A phenylalanine just past a glycine–proline loop is the landmark of this site, lying against the light chain of an antibody Fv while the heavy chain covers a neighboring strand and helix. The target is an iron-sulfur cluster biosynthesis family protein from Bacillaceae, possibly a single domain of it. All structures and outcomes here are computed predictions, not measurements.

Target sequence: MTPTISLDEDAKKFIEKKGNILTIFRSDVRSCCFVYEDVGVKYNSPKNVNYQYIEQEGLSIYVQNNLYFKNNHLNVGLSGIGPFKNIYIEGLDRF

Starting design: VH: QVQLQESGPGLVAPSQSLSITCTVSGFSLTGAVDNWVRQPPGKGLEWLGMINSSGRTLYNSALKSRLSISKDNSKSQVFLKMNSLHTDDTARYYCARSDLDDGIYWGQGTTLTVSS VL: DIVLTQSPASLSASVGETVTITCRASGNIGDELAWYQQKQGKSPQLLVYYTNTLYDGVPSRFSGSGSGTQYSLKINSLQPEDFGSYYCQHSNSRTTTFGGGTKLEIK

Structure prediction before any mutation:
Amino acid sequence: MTPTISLDEDAKKFIEKKGNILTIFRSDVRSCCFVYEDVGVKYNSPKNVNYQYIEQEGLSIYVQNNLYFKNNHLNVGLSGIGPFKNIYIEGLDRF
Amino acid sequence: QVQLQESGPGLVAPSQSLSITCTVSGFSLTGAVDNWVRQPPGKGLEWLGMINSSGRTLYNSALKSRLSISKDNSKSQVFLKMNSLHTDDTARYYCARSDLDDGIYWGQGTTLTVSS
Amino acid sequence: DIVLTQSPASLSASVGETVTITCRASGNIGDELAWYQQKQGKSPQLLVYYTNTLYDGVPSRFSGSGSGTQYSLKINSLQPEDFGSYYCQHSNSRTTTFGGGTKLEIK
């Protein structure tokens, strides 16, 4: 099921500077005692078909098929300091 | 020219709350991300958290339960609030603004002393 | 979260010497490392970002290098205005971390 997306204006402008492509993929976090689900981002198209494609506000957004979001909705925000700005994703449906 | 100025109470007793205001003047930046960083006397820099132009916040996980960052865009102000102060919170508090370019603009910082 | 460990914690050097400060990350940070200079009583100032890119206006005697988990800041021909504290910094999408700092004192 294709999720709905809220794009913050500052995040949208940052993705535009990166080339209008956002790929959202599953990136598990490992610690000494457990593994939990997280998300990562890239600014280029994925190489395989395991992604849902959403064109929104002039951006090409790819969301990996094995990601699930609360209320089937995700938020795209901008974070970071100085030269290290990044996109972060909110709404991941975790146990 | 972007300029940031922190203002705060200077001296606060333990267990009370801190409120520091960062006032930003100069060029209005699209996509601004504002960060708070503190530095205890003679020690290193510690990131506290951020607020972006859309109002979303992220916090240092060790301090998250005591921190609140907010902003008033109409006044070009960013606020840091911290509850349950301890003497270890004595530090110089900085705000820093980043735009979508690679730059970062720091305030001069304001000193907070937590003492009886 | 990534932890940045700087070494040395302090060092003394004479004007004209070359010094190197190191920063070790607890995991691969993909060249996303910045260096800041902080003179006594002043706010931090960006020197280098993306490992080896000098920020606008920074003298060329400063240079950064490294990859993976190991990074260095080199100051050639040390000048009187270069003493102060130096911090490495990294951010991922959710957190920002600074190294513990290196205090550079003039002999």

Numbering is sequential along each chain. Each variant is built on the incumbent, the best design so far, and compared with it.

The first variant changes heavy-chain asparagine 52 to leucine. In CDR-H2, Asn52 hydrogen-bonds to the backbone of target Leu78. If this replacement is made, binding is likely to be much poorer. No reliable pose emerges, perhaps because a bulkier, nonpolar side chain fits badly against that backbone. The starting design stays.

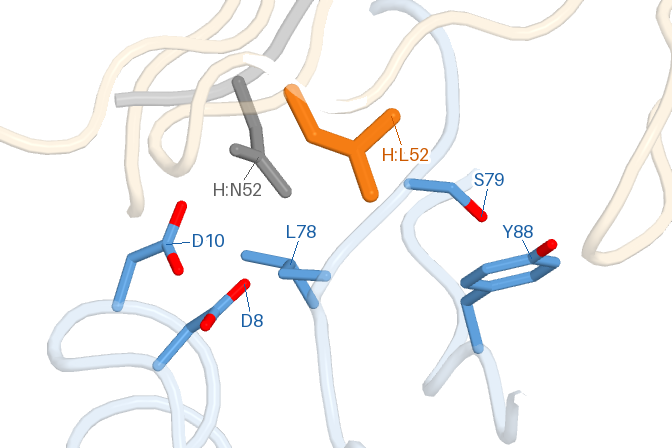
Heavy-chain asparagine 52 to leucine near target Asp10, Leu78 and Tyr88, with the old side chain gray, the new one orange and target residues blue. The close-ups each come from a single predicted structure, whose polar contacts are dashed; some don't hold up in repeat predictions, and the text doesn't count them.

Next come heavy-chain isoleucine 104 to threonine and light-chain tyrosine 50 to glutamate, serine 93 to threonine and arginine 94 to serine. Ile104 and Tyr50 cover the target's Ile81–Phe84 stretch, while Ser93 and Arg94 hydrogen-bond to target Ser79 and Ile89. The variant's engagement likely fades sharply, so the incumbent stands. Light-chain Glu50 pairs with target Lys18 and Thr93 reaches target Val39, but these apparently cannot offset the lost bonds and packing.

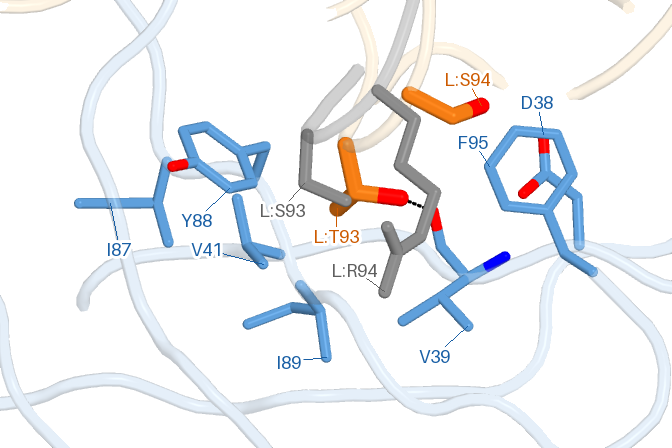
Light-chain serine 93 to threonine and arginine 94 to serine near target Val39, Tyr88 and Ile89, with the old binder overlaid on the new pose.

Another variant changes heavy-chain valine 33 to isoleucine in CDR-H1, where the valine rests on target Leu78. When this is modeled, the complex is stabilized. Ile33 keeps that contact and adds target Ser79, Gly80 and Lys85, suggesting that one extra carbon fills spare room along the strand. This becomes the incumbent.

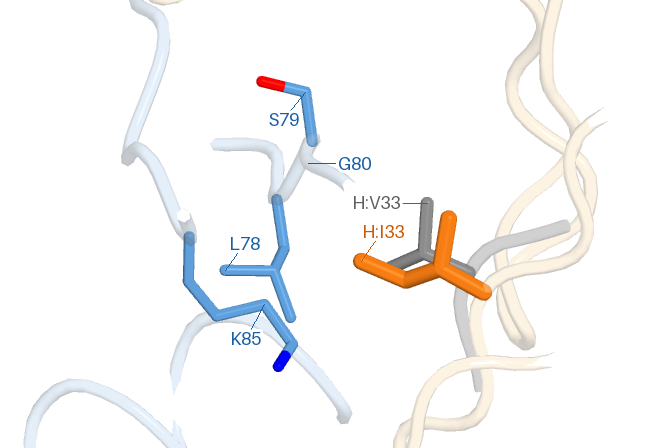
Heavy-chain valine 33 to isoleucine beside target Leu78, Ser79, Gly80 and Lys85.

Heavy-chain asparagine 52 to serine revisits the residue bonded to target Leu78. With this replacement, binding is likely to be comparable. Ser52 only grazes target Asp10 and Leu78, so the hydrogen bond seems dispensable provided the side chain stays small and polar. The incumbent keeps Asn52.

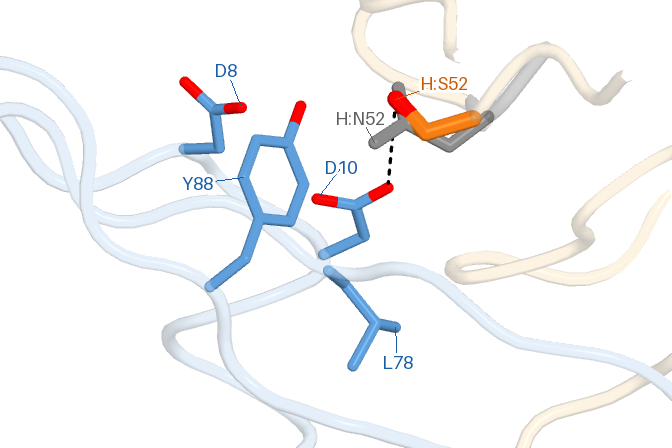
Heavy-chain asparagine 52 to serine near target Asp10, Leu78 and Tyr88.

The next variant combines heavy-chain isoleucine 33 to threonine and arginine 56 to histidine with light-chain glutamate 32 to methionine and leucine 33 to tryptophan. Ile33 lines the strand, Arg56 forms salt bridges with target Asp8 and Glu90, and the light-chain pair brushes target Phe84. Engagement likely weakens greatly, and nothing is kept. Thr33 bonds to the backbone of target Gly80 and Met32 meets Phe84, but His56 makes only a hydrogen bond to Asp8. The missing salt bridges are one plausible cost.

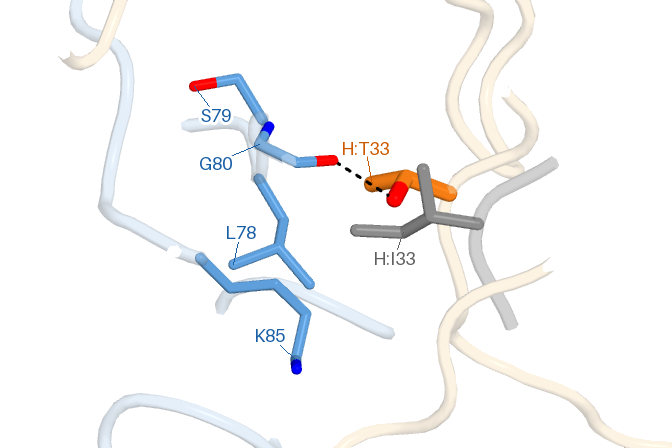
Heavy-chain isoleucine 33 to threonine beside target Leu78, Ser79, Gly80 and Lys85.

Light-chain glutamine 89 to tyrosine alters a CDR-L3 residue lying against target Phe84. The modeled complex is destabilized, and Gln89 stays. The tyrosine still touches Phe84, but heavy-chain contacts with target Asp10, Lys13 and Gly80 are lost as others form. The larger ring may nudge the whole Fv out of position.

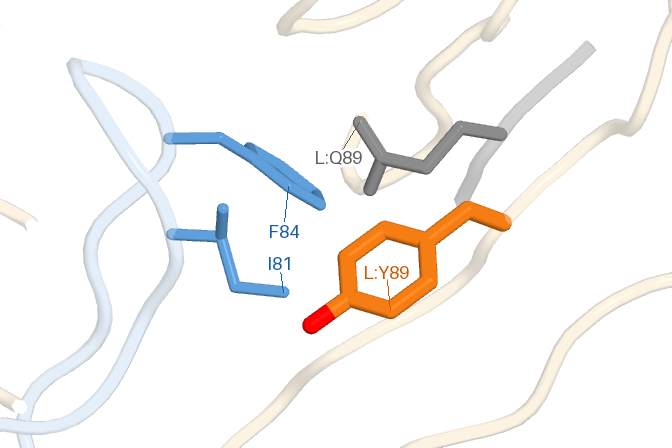
Light-chain glutamine 89 to tyrosine beside target Ile81 and Phe84.

Four heavy-chain replacements follow: isoleucine 33 to histidine, asparagine 52 to methionine, serine 54 to lysine and serine 98 to histidine. Ile33 packs along the strand, and the other three hydrogen-bond to target Leu78, Asp10 and Gly82 respectively. If these are made, binding is likely to be far poorer, leaving the incumbent in place. The model finds no convincing pose. Crowding is plausible, though no single replacement can be blamed.

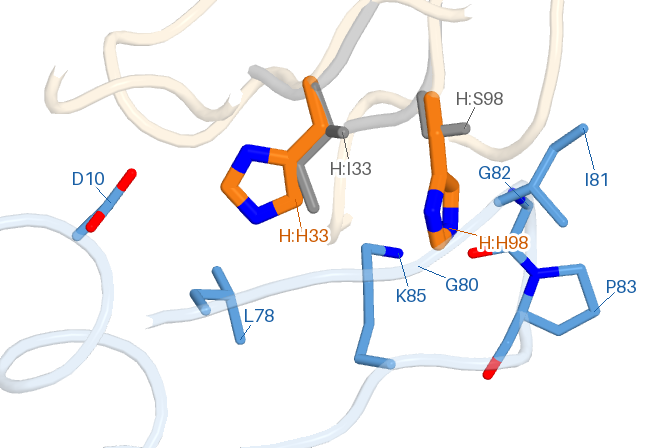
Heavy-chain isoleucine 33 to histidine and serine 98 to histidine, overlaid on the earlier pose near target Leu78, Gly80 and Gly82.

Heavy-chain aspartate 99 to threonine comes with light-chain glutamate 32 to tyrosine, tyrosine 49 to tryptophan and serine 91 to aspartate. Asp99 bonds through its backbone to target Lys85, Tyr49 covers target Pro83 and Phe84, and Glu32 and Ser91 skim Phe84. Engagement likely fades steeply, and the variant is dropped. Thr99 keeps the bond and all three new light-chain residues contact Phe84, yet heavy-chain Asp101 loses its links to target Lys17 and Lys85. Extra packing on one side may disturb CDR-H3 on the other.

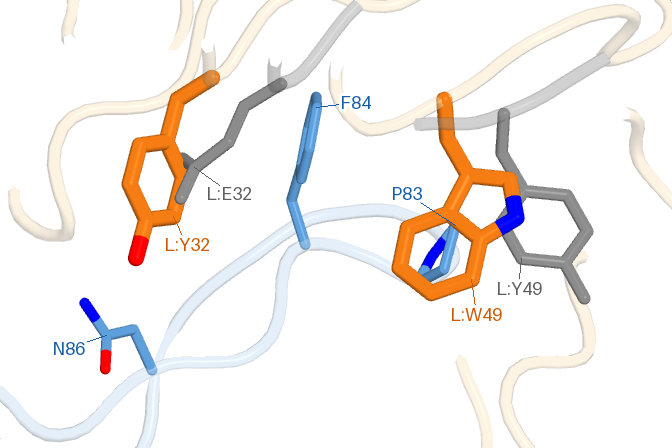
Light-chain tyrosine 49 to tryptophan and glutamate 32 to tyrosine near target Pro83, Phe84 and Asn86.

Heavy-chain asparagine 52 to tryptophan again replaces the partner of target Leu78. When it is modeled, the complex is strongly destabilized, and Asn52 remains. As with leucine, no dependable pose appears, which suggests a tight spot with little room for hydrophobic bulk.

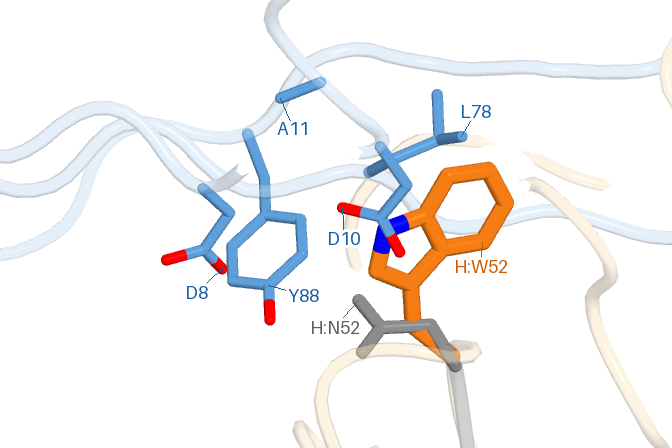
Heavy-chain asparagine 52 to tryptophan, overlaid on the earlier pose near target Asp10, Ala11 and Leu78.

Another variant joins heavy-chain serine 54 to tyrosine and aspartate 101 to serine with light-chain glutamine 89 to leucine and arginine 94 to leucine. The old residues engage target Asp10, Lys17, Phe84 and Ile89 respectively. With these replacements, binding is likely to be poorer, so none is adopted. Tyr54 spreads over target Asp8 to Asp10 and Leu89 adds target Ile81, but the Lys17 salt bridge vanishes and Leu94 finds no lasting partner. The polar losses may outweigh the added packing.

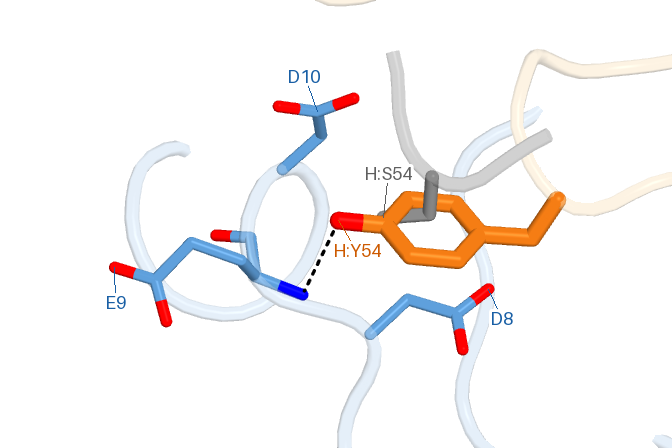
Heavy-chain serine 54 to tyrosine beside target Asp8, Glu9 and Asp10.

Heavy-chain aspartate 101 to phenylalanine is tried alongside light-chain tyrosine 50 to arginine, serine 91 to glycine and arginine 94 to phenylalanine. Asp101 pairs with target Lys17, Tyr50 holds target Pro83 and Phe84, Ser91 lightly touches Phe84, and Arg94 bonds to target Ile89. Engagement likely drops a long way, and the incumbent holds. Light-chain Phe94 meets target Tyr88, but Arg50 hardly reaches Pro83 and heavy-chain Phe101 cannot form the salt bridge. Both the charge pair and the aromatic cover are probably missed.

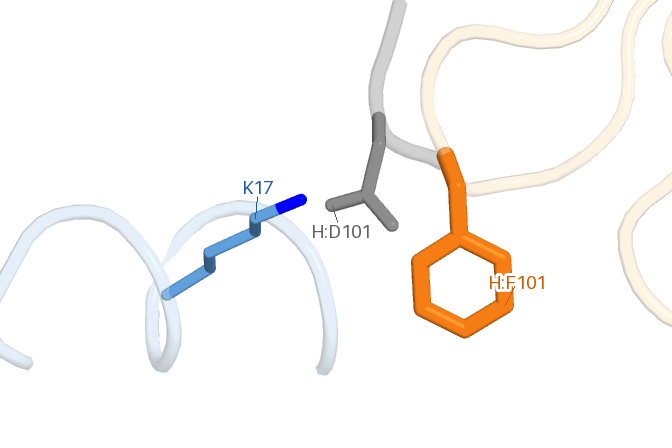
Heavy-chain aspartate 101 to phenylalanine near target Lys17.

Next are heavy-chain threonine 30 to isoleucine, serine 53 to aspartate and leucine 100 to phenylalanine, plus light-chain alanine 34 to leucine. Thr30, Ser53 and Leu100 contact the target helix between Asp10 and Lys17, while Ala34 sits against target Phe84. The modeled complex is greatly destabilized, and the variant is set aside. The Fv docks differently, with Phe100 on target Val29, Ser31 and Tyr36. Repulsion between Asp53 and target Asp10, or crowding at Phe84, could disfavor the original pose.

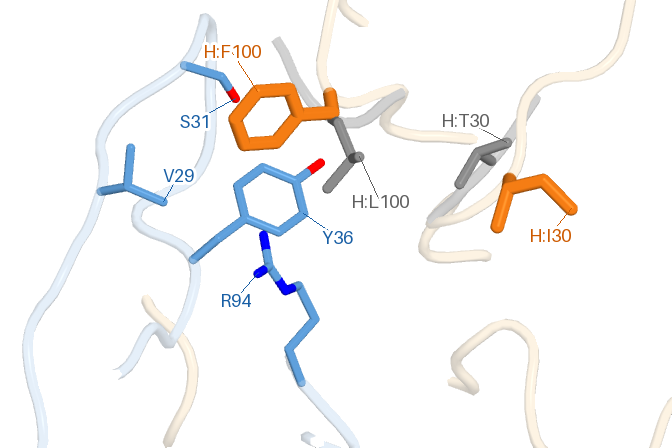
Heavy-chain leucine 100 to phenylalanine and threonine 30 to isoleucine near target Val29, Ser31 and Tyr36, with the old binder overlaid on the new pose.

The following variant changes heavy-chain glycine 31 to leucine, leucine 58 to phenylalanine, aspartate 102 to glycine and isoleucine 104 to leucine. Gly31 scarcely touches the target, Leu58 rests on target Tyr88, Asp102 on target Pro83, and Ile104 on target Ile81 and Gly82. If these are made, binding is likely to be better. Leu31 now lies against target Glu9, Asp10 and Lys13, Phe58 and Leu104 keep their predecessors' partners, and Gly102 only grazes the loop. Heavy-chain Asn52 and Arg56 also gain contacts with Tyr88. Fuller coverage of the helix and Tyr88 may explain the gain, though credit cannot be divided. All four enter the incumbent.

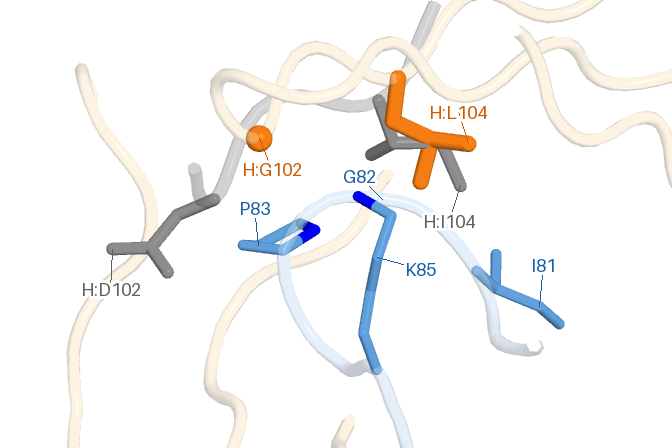
Heavy-chain isoleucine 104 to leucine and aspartate 102 to glycine beside target Ile81, Gly82, Pro83 and Lys85.

Heavy-chain serine 98 to methionine is combined with light-chain alanine 34 to arginine, tyrosine 49 to isoleucine and tyrosine 55 to valine. Ser98 bonds to the backbone of target Gly82, and the other three surround target Pro83 and Phe84. Engagement likely fades severely, and the incumbent is unchanged. No trustworthy pose forms, possibly because two small residues grow while two rings covering the proline disappear.

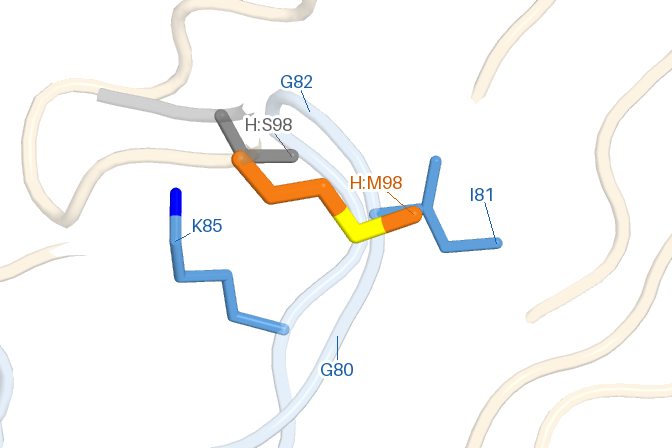
Heavy-chain serine 98 to methionine, overlaid on the earlier pose near target Gly80, Ile81 and Gly82.

Another set comprises heavy-chain serine 53 to asparagine and phenylalanine 58 to leucine, with light-chain tyrosine 49 to phenylalanine and tyrosine 55 to phenylalanine. Ser53 bonds to target Asp10, Phe58 lies on target Tyr88, and both tyrosines touch target Pro83. In the model, the complex is destabilized, so these are not retained. Light-chain Phe49 preserves its packing, but Phe55 loses Pro83, Asn53 touches Asp10 without bonding, and Leu58 hardly meets Tyr88. Several modest losses probably add up.

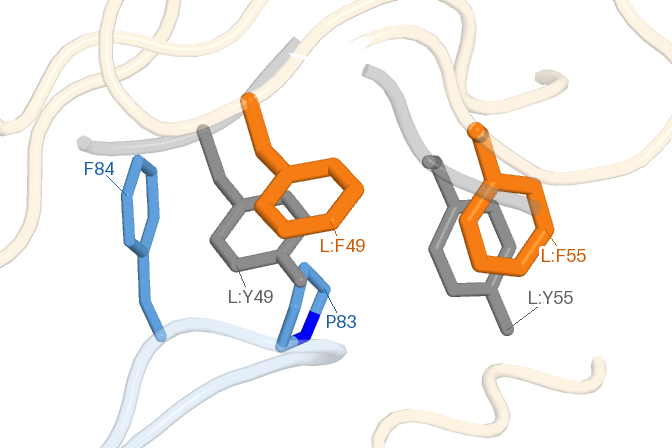
Light-chain tyrosine 49 to phenylalanine and tyrosine 55 to phenylalanine near target Pro83 and Phe84.

Heavy-chain arginine 56 to threonine and glycine 103 to serine come with light-chain asparagine 92 to tyrosine and arginine 94 to serine. Both arginines form salt bridges with target Glu90, while Gly103 brushes target Gly82 and Asn92 skims target Ser79 and Asn86. If these are made, binding is likely to be much poorer, and the incumbent stays. The model settles on no clear pose. Removing both partners of Glu90 is a plausible cause, though not an isolated one.

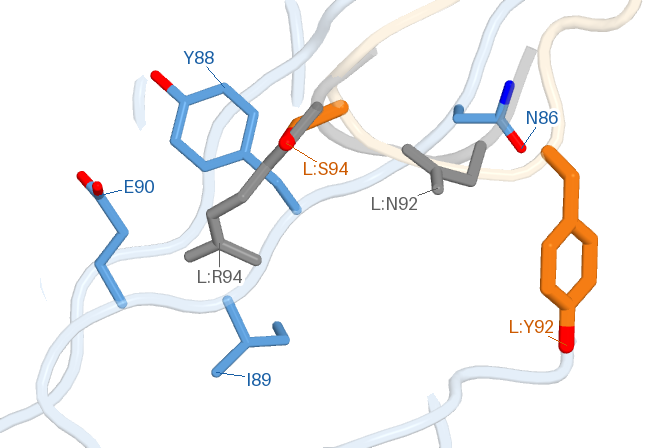
Light-chain arginine 94 to serine and asparagine 92 to tyrosine, overlaid on the earlier pose near target Asn86, Ile89 and Glu90.

The best design overall carries heavy-chain Leu31, Ile33, Phe58, Gly102 and Leu104 with the original light chain. It has a confidently modeled interface and is predicted to bind far better than the start.

Final design: VH: QVQLQESGPGLVAPSQSLSITCTVSGFSLTLAIDNWVRQPPGKGLEWLGMINSSGRTFYNSALKSRLSISKDNSKSQVFLKMNSLHTDDTARYYCARSDLDGGLYWGQGTTLTVSS VL: DIVLTQSPASLSASVGETVTITCRASGNIGDELAWYQQKQGKSPQLLVYYTNTLYDGVPSRFSGSGSGTQYSLKINSLQPEDFGSYYCQHSNSRTTTFGGGTKLEIK

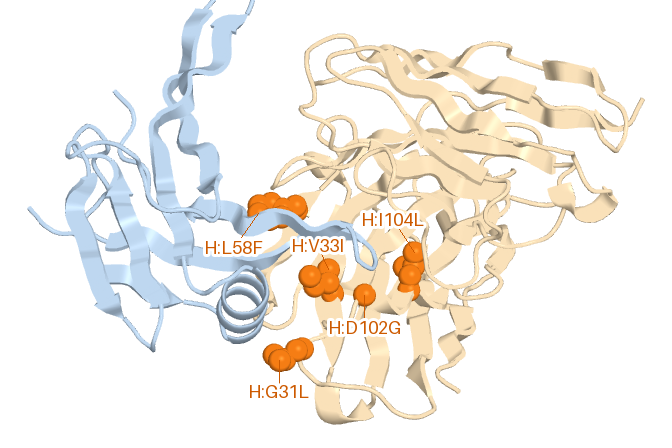
The final complex, with the target pale blue, the binder pale orange and side chains that differ from the start as orange spheres.

For this target, the predictions favor close hydrophobic packing framed by polar contacts. Heavy-chain isoleucine 33 against the target's Leu78 strand is the only gain traced to one replacement. Leucine at heavy-chain 31 on the helix, phenylalanine at 58 on target Tyr88, glycine at 102 and leucine at 104 by target Ile81 are favored as a group. Heavy-chain 52 suits a small polar residue, either asparagine or serine.

With less certainty, because the evidence comes from combined replacements, the predictions favor keeping light-chain Tyr49, Tyr50 and Tyr55 around target Pro83 and Phe84, with small residues at light-chain 34 and heavy-chain 98. The same holds for heavy-chain Ser53 facing target Asp10, heavy-chain Asp101 facing target Lys17, and heavy-chain Arg56 and light-chain Arg94 facing target Glu90. They disfavor hydrophobic bulk at heavy-chain 52, tyrosine at light-chain 89, and trading these charged partners for extra packing.